# Nanobody variants against an ArpU family phage regulator

The target is an ArpU family phage transcriptional regulator from Pediococcus, possibly a single domain of it.

Target sequence: MAKYDEVARVLKQVPRLKRIAGKRLTDLRSPSPDGMPHGNGVEVDERIIGRLDAQKELENIMFCLSFLRDDYQQILLKKYMTADKQTDIAIAMDLGISDGTLYRWQSKALQEFKEAYYGY

Starting nanobody (VHH): EVQLVESGGGVVQPGGSLRLSCAASGFTSPINLVYWYRQAAGIERELIASIQLDIFISYVDSVKGRFTISRDNSENTMYLQMNSLRAEDTGLYYCATFTIRDGRKVQVWGQGTLVTVSS

Backbone model:
Amino acid sequence: MAKYDEVARVLKQVPRLKRIAGKRLTDLRSPSPDGMPHGNGVEVDERIIGRLDAQKELENIMFCLSFLRDDYQQILLKKYMTADKQTDIAIAMDLGISDGTLYRWQSKALQEFKEAYYGY
Amino acid sequence: EVQLVESGGGVVQPGGSLRLSCAASGFTSPINLVYWYRQAAGIERELIASIQLDIFISYVDSVKGRFTISRDNSENTMYLQMNSLRAEDTGLYYCATFTIRDGRKVQVWGQGTLVTVSS
Repeated sequence: MAKYDEVARVLKQVPRLKRIAGKRLTDLRSPSPDGMPHGNGVEVDERIIGRLDAQKELENIMFCLSFLRDDYQQILLKKYMTADKQTDIAIAMDLGISDGTLYRWQSKALQEFKEAYYGY
Repeated sequence: EVQLVESGGGVVQPGGSLRLSCAASGFTSPINLVYWYRQAAGIERELIASIQLDIFISYVDSVKGRFTISRDNSENTMYLQMNSLRAEDTGLYYCATFTIRDGRKVQVWGQGTLVTVSS
């Protein structure tokens, strides 16, 4: 699926975006005074802005997905959008379709999501 | 054909709890997006909670922290757990989803279940 690698990367961000958007504000670390490169210098305002940006992007991805057929959404969820990614064989079995049908529907699902997300 | 049937409504005192169910039947594919609405007498139906693909859950501010939407493992029944109920939560509660007919998304509604919070 090299043709859709860029759009697949957008979908693969969903587990990370969900974690960032779900963090409570009280979990933010104090700024580091020594400039250490390990993220300890992240200020509260930057963490709040990052959380809001992650929430907005997650909302946008889910909105774009809502325009697809339900089975297309399930294919993209199972293949790209969960931490425990399934094999193509397992996905096809779960959906009750052939491997060839899965390939065609996956391609259509990626194309439709790309068009919704990018506008082209 | 997808049908949605709500249940679990009833009369409860303020501060009490109820669990509503939305049972889906007749569908041939997963239901990915489910809404809960409520309608109090004399006002428009209000969206209060949603769940999409079991990964995106949203609530209106007035119920946040008190209501919890969830789904069973079969994905055929959705729940709305309502805690710390208030008089203003009184109303008819509906679940809704979308299906595709003739290439168009069409919203499907349940019949509603009545929740009465009275002192």

Residues are numbered sequentially along each chain, without an antibody numbering scheme. Every structure and every effect on binding here is computed rather than measured.

The starting design sits on a largely helical surface. In CDR1, binder Pro30 rests against target Gln74, while binder Asn32 hydrogen-bonds to target Asp70 and Gln74 and touches Gln73. In CDR2, binder Gln52, Leu53, Ile55 and Phe56 gather around target Met62, with Gln52 bonding to its backbone. This group also reaches target Leu58, Glu59, Gln73 and Leu77. From CDR3, binder Lys105 bonds to the backbone of target Ser66.

Each candidate changes binder residues in the working design, the best so far, and is compared with it.

## Candidate 1

With p.Pro30Tyr/p.Gln52Ile/p.Leu53Thr, predicted affinity is far lower. The original residues meet target Gln74, Met62, Gln73 and Leu77, so two binder loops are altered at once. The candidate cannot be placed reliably on the target, and no single change can be blamed.

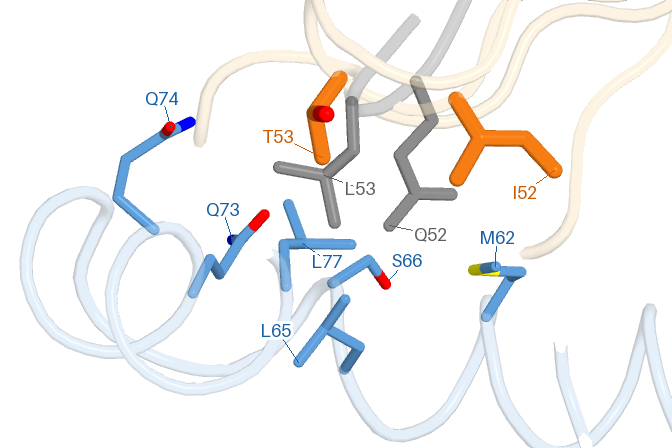
Binder p.Leu53Thr/p.Gln52Ile near target Met62, Gln73 and Leu77, with old side chains gray, new ones orange and target residues blue. In every panel, a dashed line is a polar contact in that particular model; some don't hold up in repeat predictions, and the text doesn't count them.

## Candidate 2

The pair p.Leu33Gln/p.Ile100Arg is expected to enhance affinity. Neither old side chain has a steady partner. Now binder Gln33 hydrogen-bonds to target Gln73, and Arg100 in CDR3 to the target backbone at Phe67 and Leu68. Binder Ser29 and Asn32 also gain bonds, to target Asp70 and Gln73 respectively. Polar groups plausibly suit this stretch, though the credit cannot be divided. This becomes the working design.

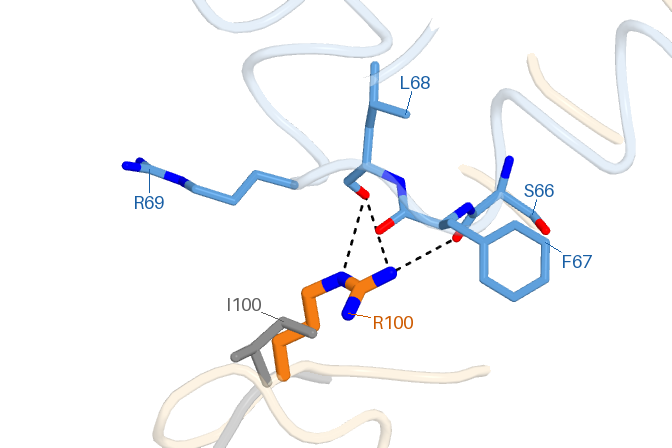
Binder p.Ile100Arg beside target Ser66, Phe67, Leu68 and Arg69.

## Candidate 3

Combining p.Asn32Lys/p.Gln33Phe is predicted to diminish binding sharply. The two CDR1 amides supply hydrogen bonds to target Asp70, Gln73 and Gln74. A long cation and an aromatic ring may be unable to reproduce that network, but no dependable pose emerges to check.

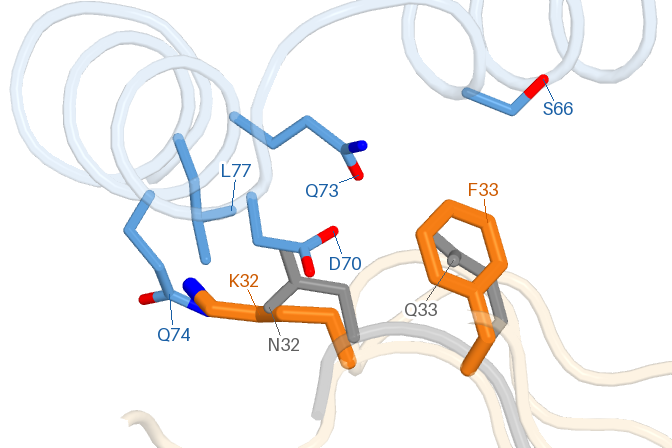
Binder p.Asn32Lys/p.Gln33Phe laid onto the earlier pose, near target Asp70, Gln73 and Gln74.

## Candidate 4

The candidate carrying p.Gln52Tyr/p.Ile55Thr/p.Arg100Gln underperforms badly in silico. It replaces residues that bond to the target backbone at Met62, Phe67 and Leu68, and puts a smaller, polar residue where binder Ile55 covers target Met62 and Leu77. Its placement is uncertain, and any of these could matter.

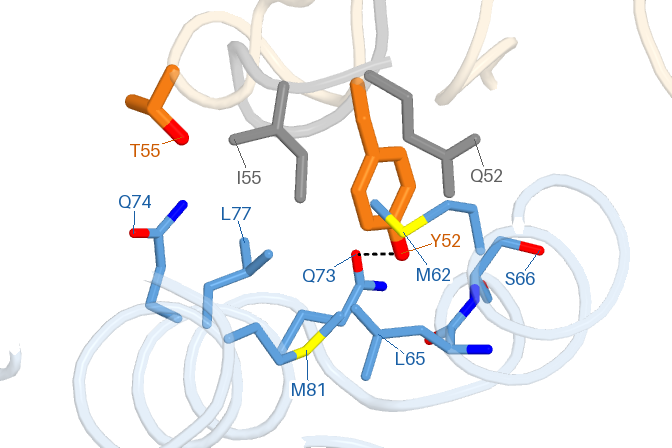
Binder p.Gln52Tyr/p.Ile55Thr with target Met62, Leu77 and Met81.

## Candidate 5

Together, p.Ser29Phe/p.Asn32Arg/p.Leu53Ile are expected to hurt greatly. Binder Ser29 and Asn32 both bond to target Asp70, while binder Leu53 lies against target Met62, Gln73 and Leu77. Bulky replacements may crowd CDR1, although without a trustworthy pose this remains a guess.

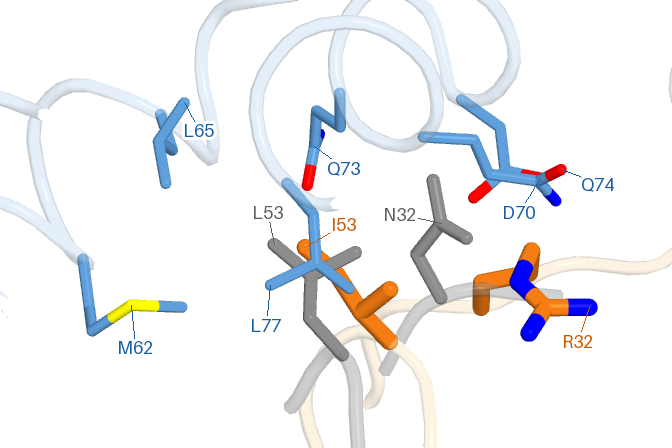
Binder p.Asn32Arg/p.Leu53Ile with target Met62, Asp70, Gln73 and Leu77.

## Candidate 6

For p.Ser29His/p.Ile55Tyr, predicted affinity is lower. Binder Tyr55 leaves target Met62, keeps Leu77 and adds hydrogen bonds to Lys18 and the Met81 backbone. However, binder His29 only grazes target Asp70, where serine makes a bond, and binder Pro30 loses target Asp70 and Gln74. The new CDR2 contacts apparently fail to offset the losses.

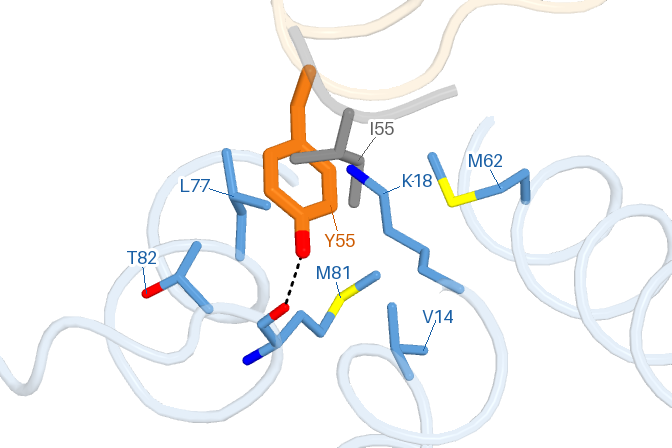
Binder p.Ile55Tyr among target Lys18, Met62, Leu77, Met81 and Thr82.

## Candidate 7

On its own, p.Asn32Lys is expected to reduce affinity severely. Asparagine's short amide both donates and accepts hydrogen bonds, which suits target Gln73, Gln74 and the Asp70 backbone. Lysine is longer and its side chain only donates. No reliable complex is predicted, suggesting that this fit matters more than a positive charge near target Asp70.

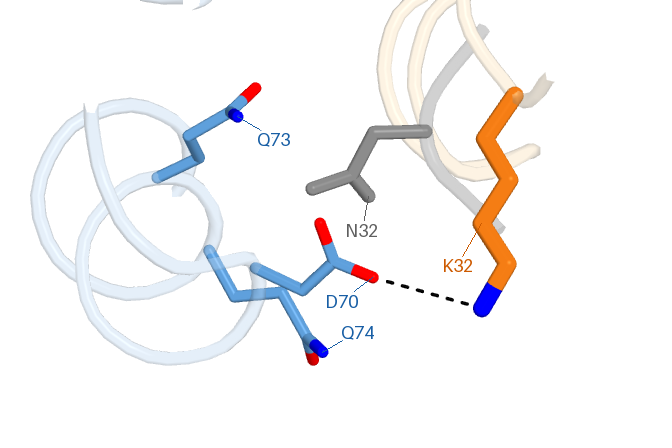
Binder p.Asn32Lys facing target Asp70, Gln73 and Gln74.

## Candidate 8

The single change p.Gln52Ile underperforms in silico. Isoleucine still touches target Met62, but its side chain cannot hydrogen-bond to the backbone there. That loss is the likely cost in this setting, even though binder Ile55 picks up target Val14.

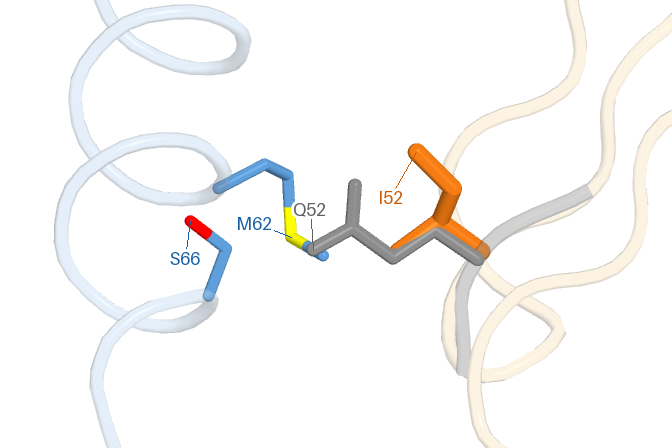
Binder p.Gln52Ile beside target Met62 and Ser66.

## Candidate 9

Predicted affinity is much lower with p.Ile55Trp/p.Phe56Ile. The original pair covers target Leu58, Glu59, Met62 and Leu77. Both replacements are hydrophobic, yet the candidate finds no convincing pose, so shape probably matters here as well as nonpolar character.

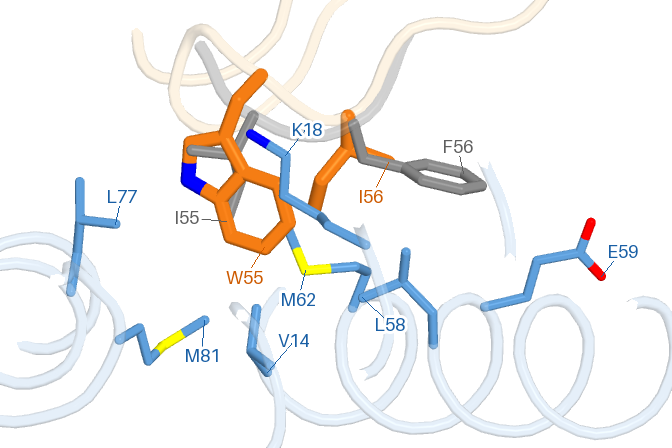
Binder p.Ile55Trp/p.Phe56Ile laid onto the earlier pose, near target Leu58, Glu59, Met62 and Leu77.

## Candidate 10

The set p.Ser29Gly/p.Gln33Phe/p.Gln52Ile is predicted to diminish binding. The three positions give up hydrogen bonds to target Asp70, Gln73 and Met62 respectively. Binder Phe33 leans on target Ser66 and binder Ile52 on target Met62, but binder Asn32 and Ile55 shed some of their contacts. The new nonpolar contacts seem insufficient compensation here.

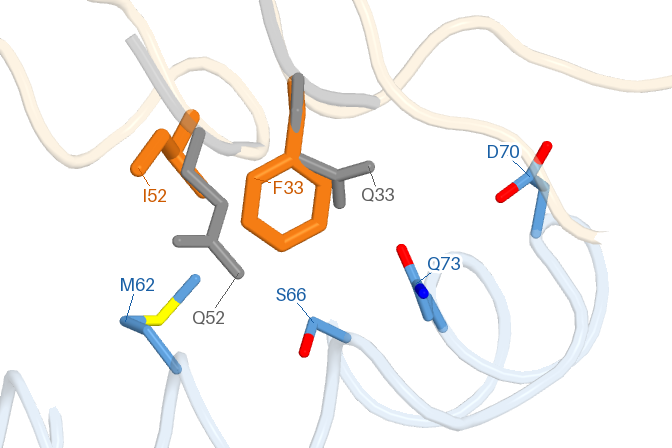
Binder p.Gln33Phe/p.Gln52Ile with target Met62, Ser66 and Gln73.

## Candidate 11

Introducing p.Pro30Tyr/p.Asn32Lys/p.Arg100Trp is expected to hurt severely. The old residues hold the target between Phe67 and Gln74, and the new ones cannot be positioned with confidence. Binder Lys32 is very costly alone in candidate 7, so little can be learned about the other two changes.

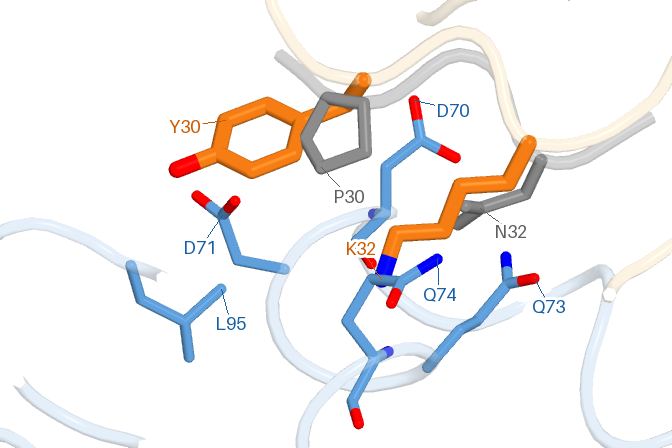
Binder p.Asn32Lys/p.Pro30Tyr laid onto the earlier pose, near target Asp70, Gln73 and Gln74.

## Candidate 12

With p.Gln52Leu/p.Phe56Tyr, predicted affinity is lower. Binder Leu52 loses the bond to target Met62 and hardly reaches that residue. The nanobody shifts, and its Tyr56 meets target Leu28, Leu58 and Met62, losing Glu59. Either change could drive the shift.

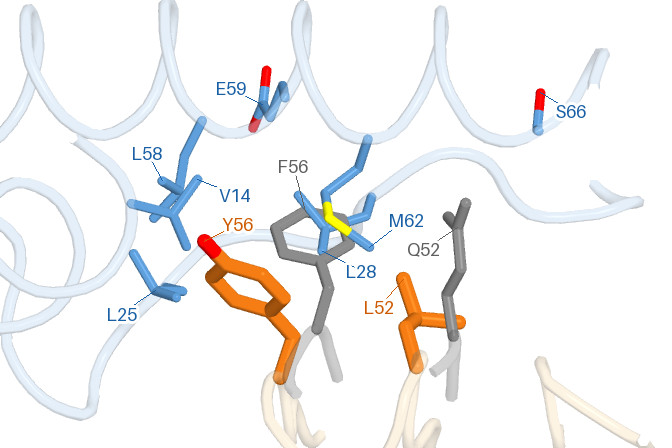
Binder p.Phe56Tyr/p.Gln52Leu with target Leu28, Leu58, Glu59 and Met62.

## Candidate 13

The combination p.Ser29Lys/p.Gln33Val/p.Gln52Ser underperforms by a wide margin in silico. It replaces hydrogen-bond partners of target Asp70, Gln73 and Met62 with side chains of different reach. Losing them together could explain why no clear binding position emerges.

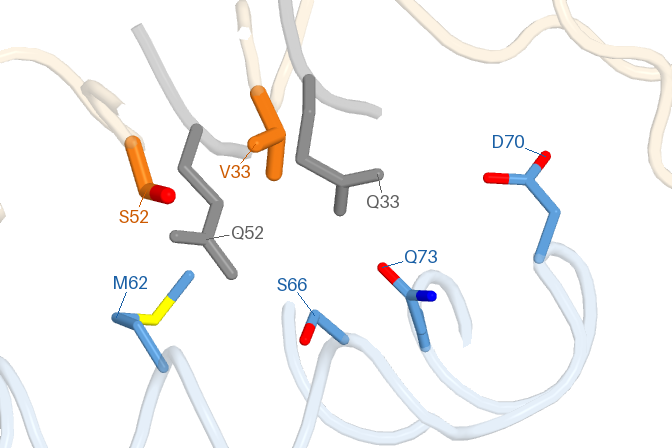
Binder p.Gln52Ser/p.Gln33Val near target Met62, Ser66 and Gln73.

## Candidate 14

Taken alone, p.Phe56Tyr is predicted to boost binding. The ring keeps its place against target Leu58, Glu59 and Met62 and gains a hydrogen bond to Glu59, presumably from hydroxyl to carboxylate. This suggests that the loss in candidate 12 comes from binder Leu52 or from the pairing. Tyr56 joins the working design.

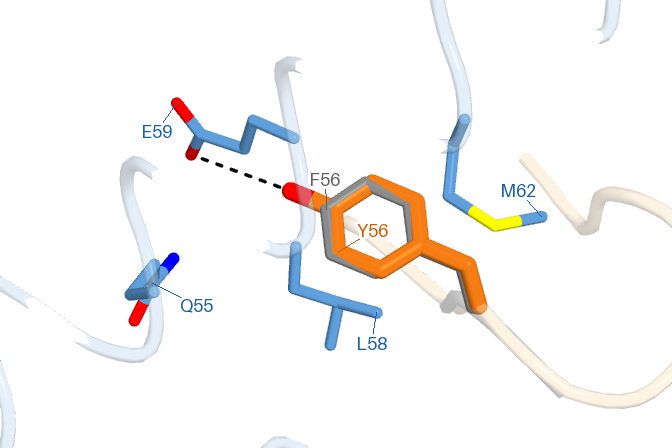
Binder p.Phe56Tyr against target Gln55, Leu58, Glu59 and Met62.

## Candidate 15

Applying p.Gln52Leu/p.Tyr56Phe/p.Ser58Asn is expected to reduce affinity greatly. The first two changes remove the groups that bond to target Met62 and Glu59. Binder Ser58 has no steady target contact, and the new pose is unreliable, so the contacts cannot explain its part.

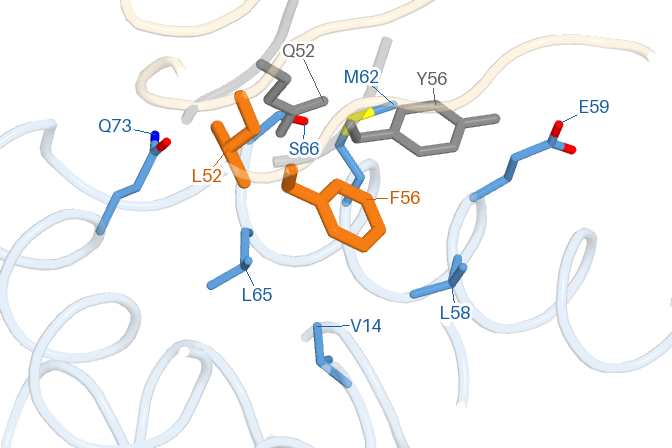
Binder p.Tyr56Phe/p.Gln52Leu with target Leu58, Glu59 and Met62.

## Candidate 16

The pair p.Pro30Asn/p.Gln52Ser is expected to hurt. Binder Asn30 only brushes target Asp70 and Gln74, where proline fits closely, and binder Ser52 seems too short to bond to target Met62. Binder Leu53 also loses target Gln73, and binder Arg100 its bond to target Phe67, suggesting a wider loosening.

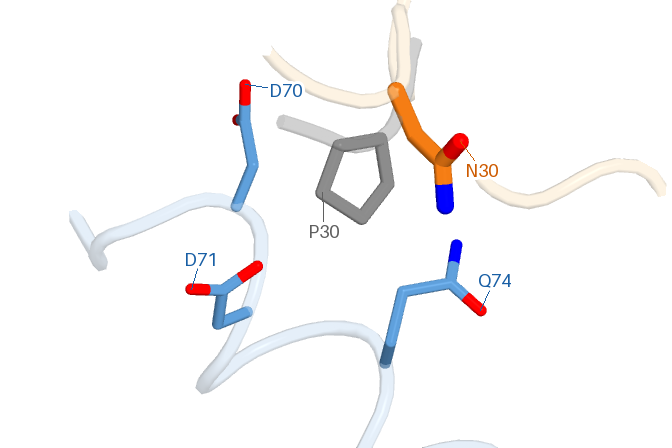
Binder p.Pro30Asn beside target Asp70, Asp71 and Gln74.

## Candidate 17

For p.Pro30Glu/p.Ile55Val/p.Tyr56Gly, predicted affinity is far lower. Glycine removes the ring covering target Leu58, Glu59 and Met62, valine trims the neighbouring side chain, and glutamate may repel target Asp70. These are inferences from the old contacts, as no credible new pose is found.

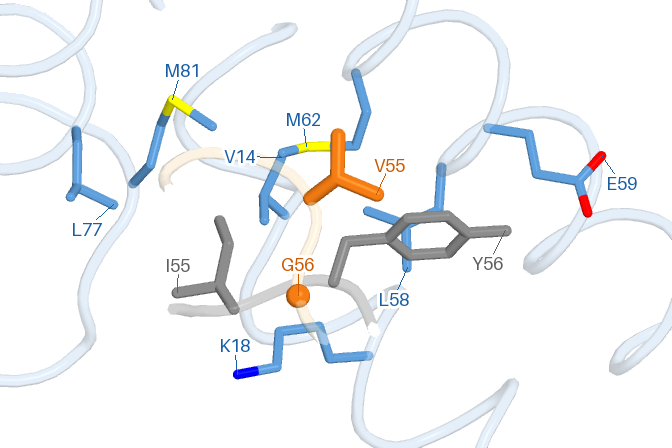
Binder p.Ile55Val/p.Tyr56Gly laid onto the earlier pose, near target Leu58, Glu59, Met62 and Leu77.

## Candidate 18

The set p.Gln33Phe/p.Gln52Ile/p.Arg100His outperforms the working design in silico. Binder Arg100, by now bonded only to the backbone of target Phe67, gives way to a histidine that lies along target Leu68 and Arg69 and bonds to Asp70 and the Ser66 and Leu68 backbones. Binder Phe33 trades a hydrogen bond for contact with target Met62, Ser66 and Gln73. Binder Ile52 keeps target Met62, without the backbone bond.

Phe33 and Ile52 also occur in candidate 10, alongside binder Gly29, Phe56 and Arg100, so their value appears to depend on context. All three changes are carried forward.

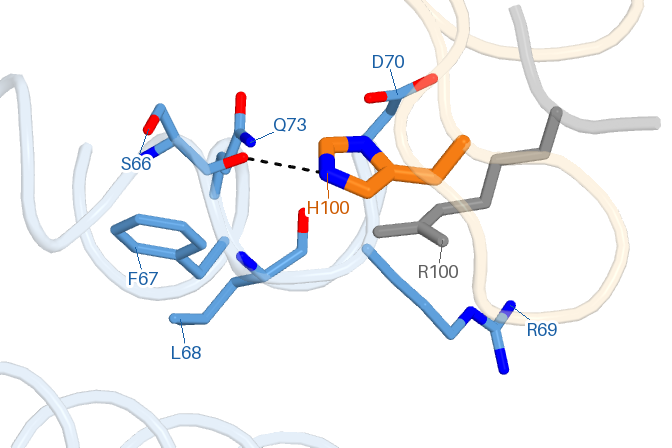
Binder p.Arg100His along target Ser66, Phe67, Leu68, Arg69 and Asp70.

## Candidate 19

The reversion p.Phe33Gln is predicted to diminish binding sharply. The ring spans target Met62, Ser66 and Gln73, whereas glutamine only skims Ser66, Asp70 and Gln73 and does not recover its earlier hydrogen bond. Binder Ser29, Leu53 and Ile55 lose contacts too. In this setting the ring probably braces CDR1 and CDR2 together, and Phe33 stays.

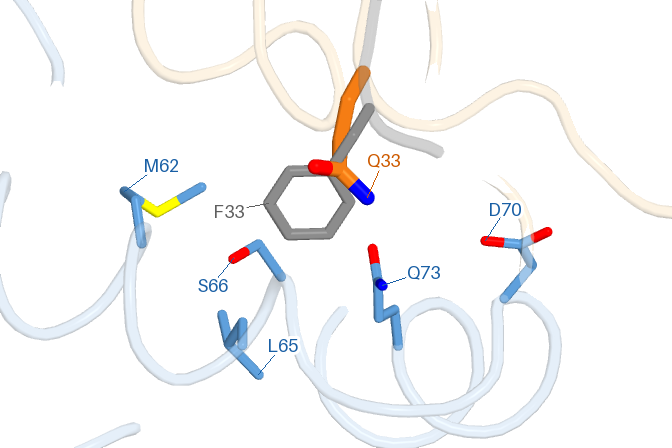
Binder p.Phe33Gln among target Met62, Ser66, Asp70 and Gln73.

## What the target wants from a binder

The best design is candidate 18, with predicted affinity far higher than the start. It carries p.Leu33Phe/p.Gln52Ile/p.Phe56Tyr/p.Ile100His, and its interface is modelled with confidence.

Final sequence: EVQLVESGGGVVQPGGSLRLSCAASGFTSPINFVYWYRQAAGIERELIASIILDIYISYVDSVKGRFTISRDNSENTMYLQMNSLRAEDTGLYYCATFTHRDGRKVQVWGQGTLVTVSS

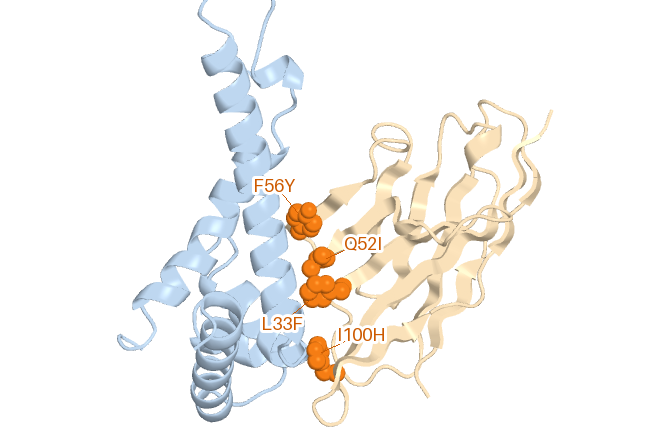
The whole final complex, target pale blue and binder pale orange, with side chains that differ from the start as orange spheres.

Around target Asp70, Gln73 and Gln74, the predictions favor compact, well-placed binder residues: above all Asn32, supported by Ser29 and Pro30. At binder position 100, they favor a side chain that hydrogen-bonds to the target backbone around Leu68, histidine in the best combination.

Around target Met62 and Leu77, they favor fitted hydrophobic cover from binder Phe33, Leu53 and Ile55, with binder Tyr56 adding a bond to target Glu59. Binder position 52 needs to stay against target Met62, with glutamine preferred in the earlier setting and isoleucine accommodated alongside Phe33, Tyr56 and His100.

The predictions disfavor lysine at binder position 32 and glutamine in place of the final design's Phe33. Less certainly, because these changes come only in groups, they also disfavor replacing binder Ser29, Pro30, Leu53 or Ile55, or removing the aromatic ring at position 56.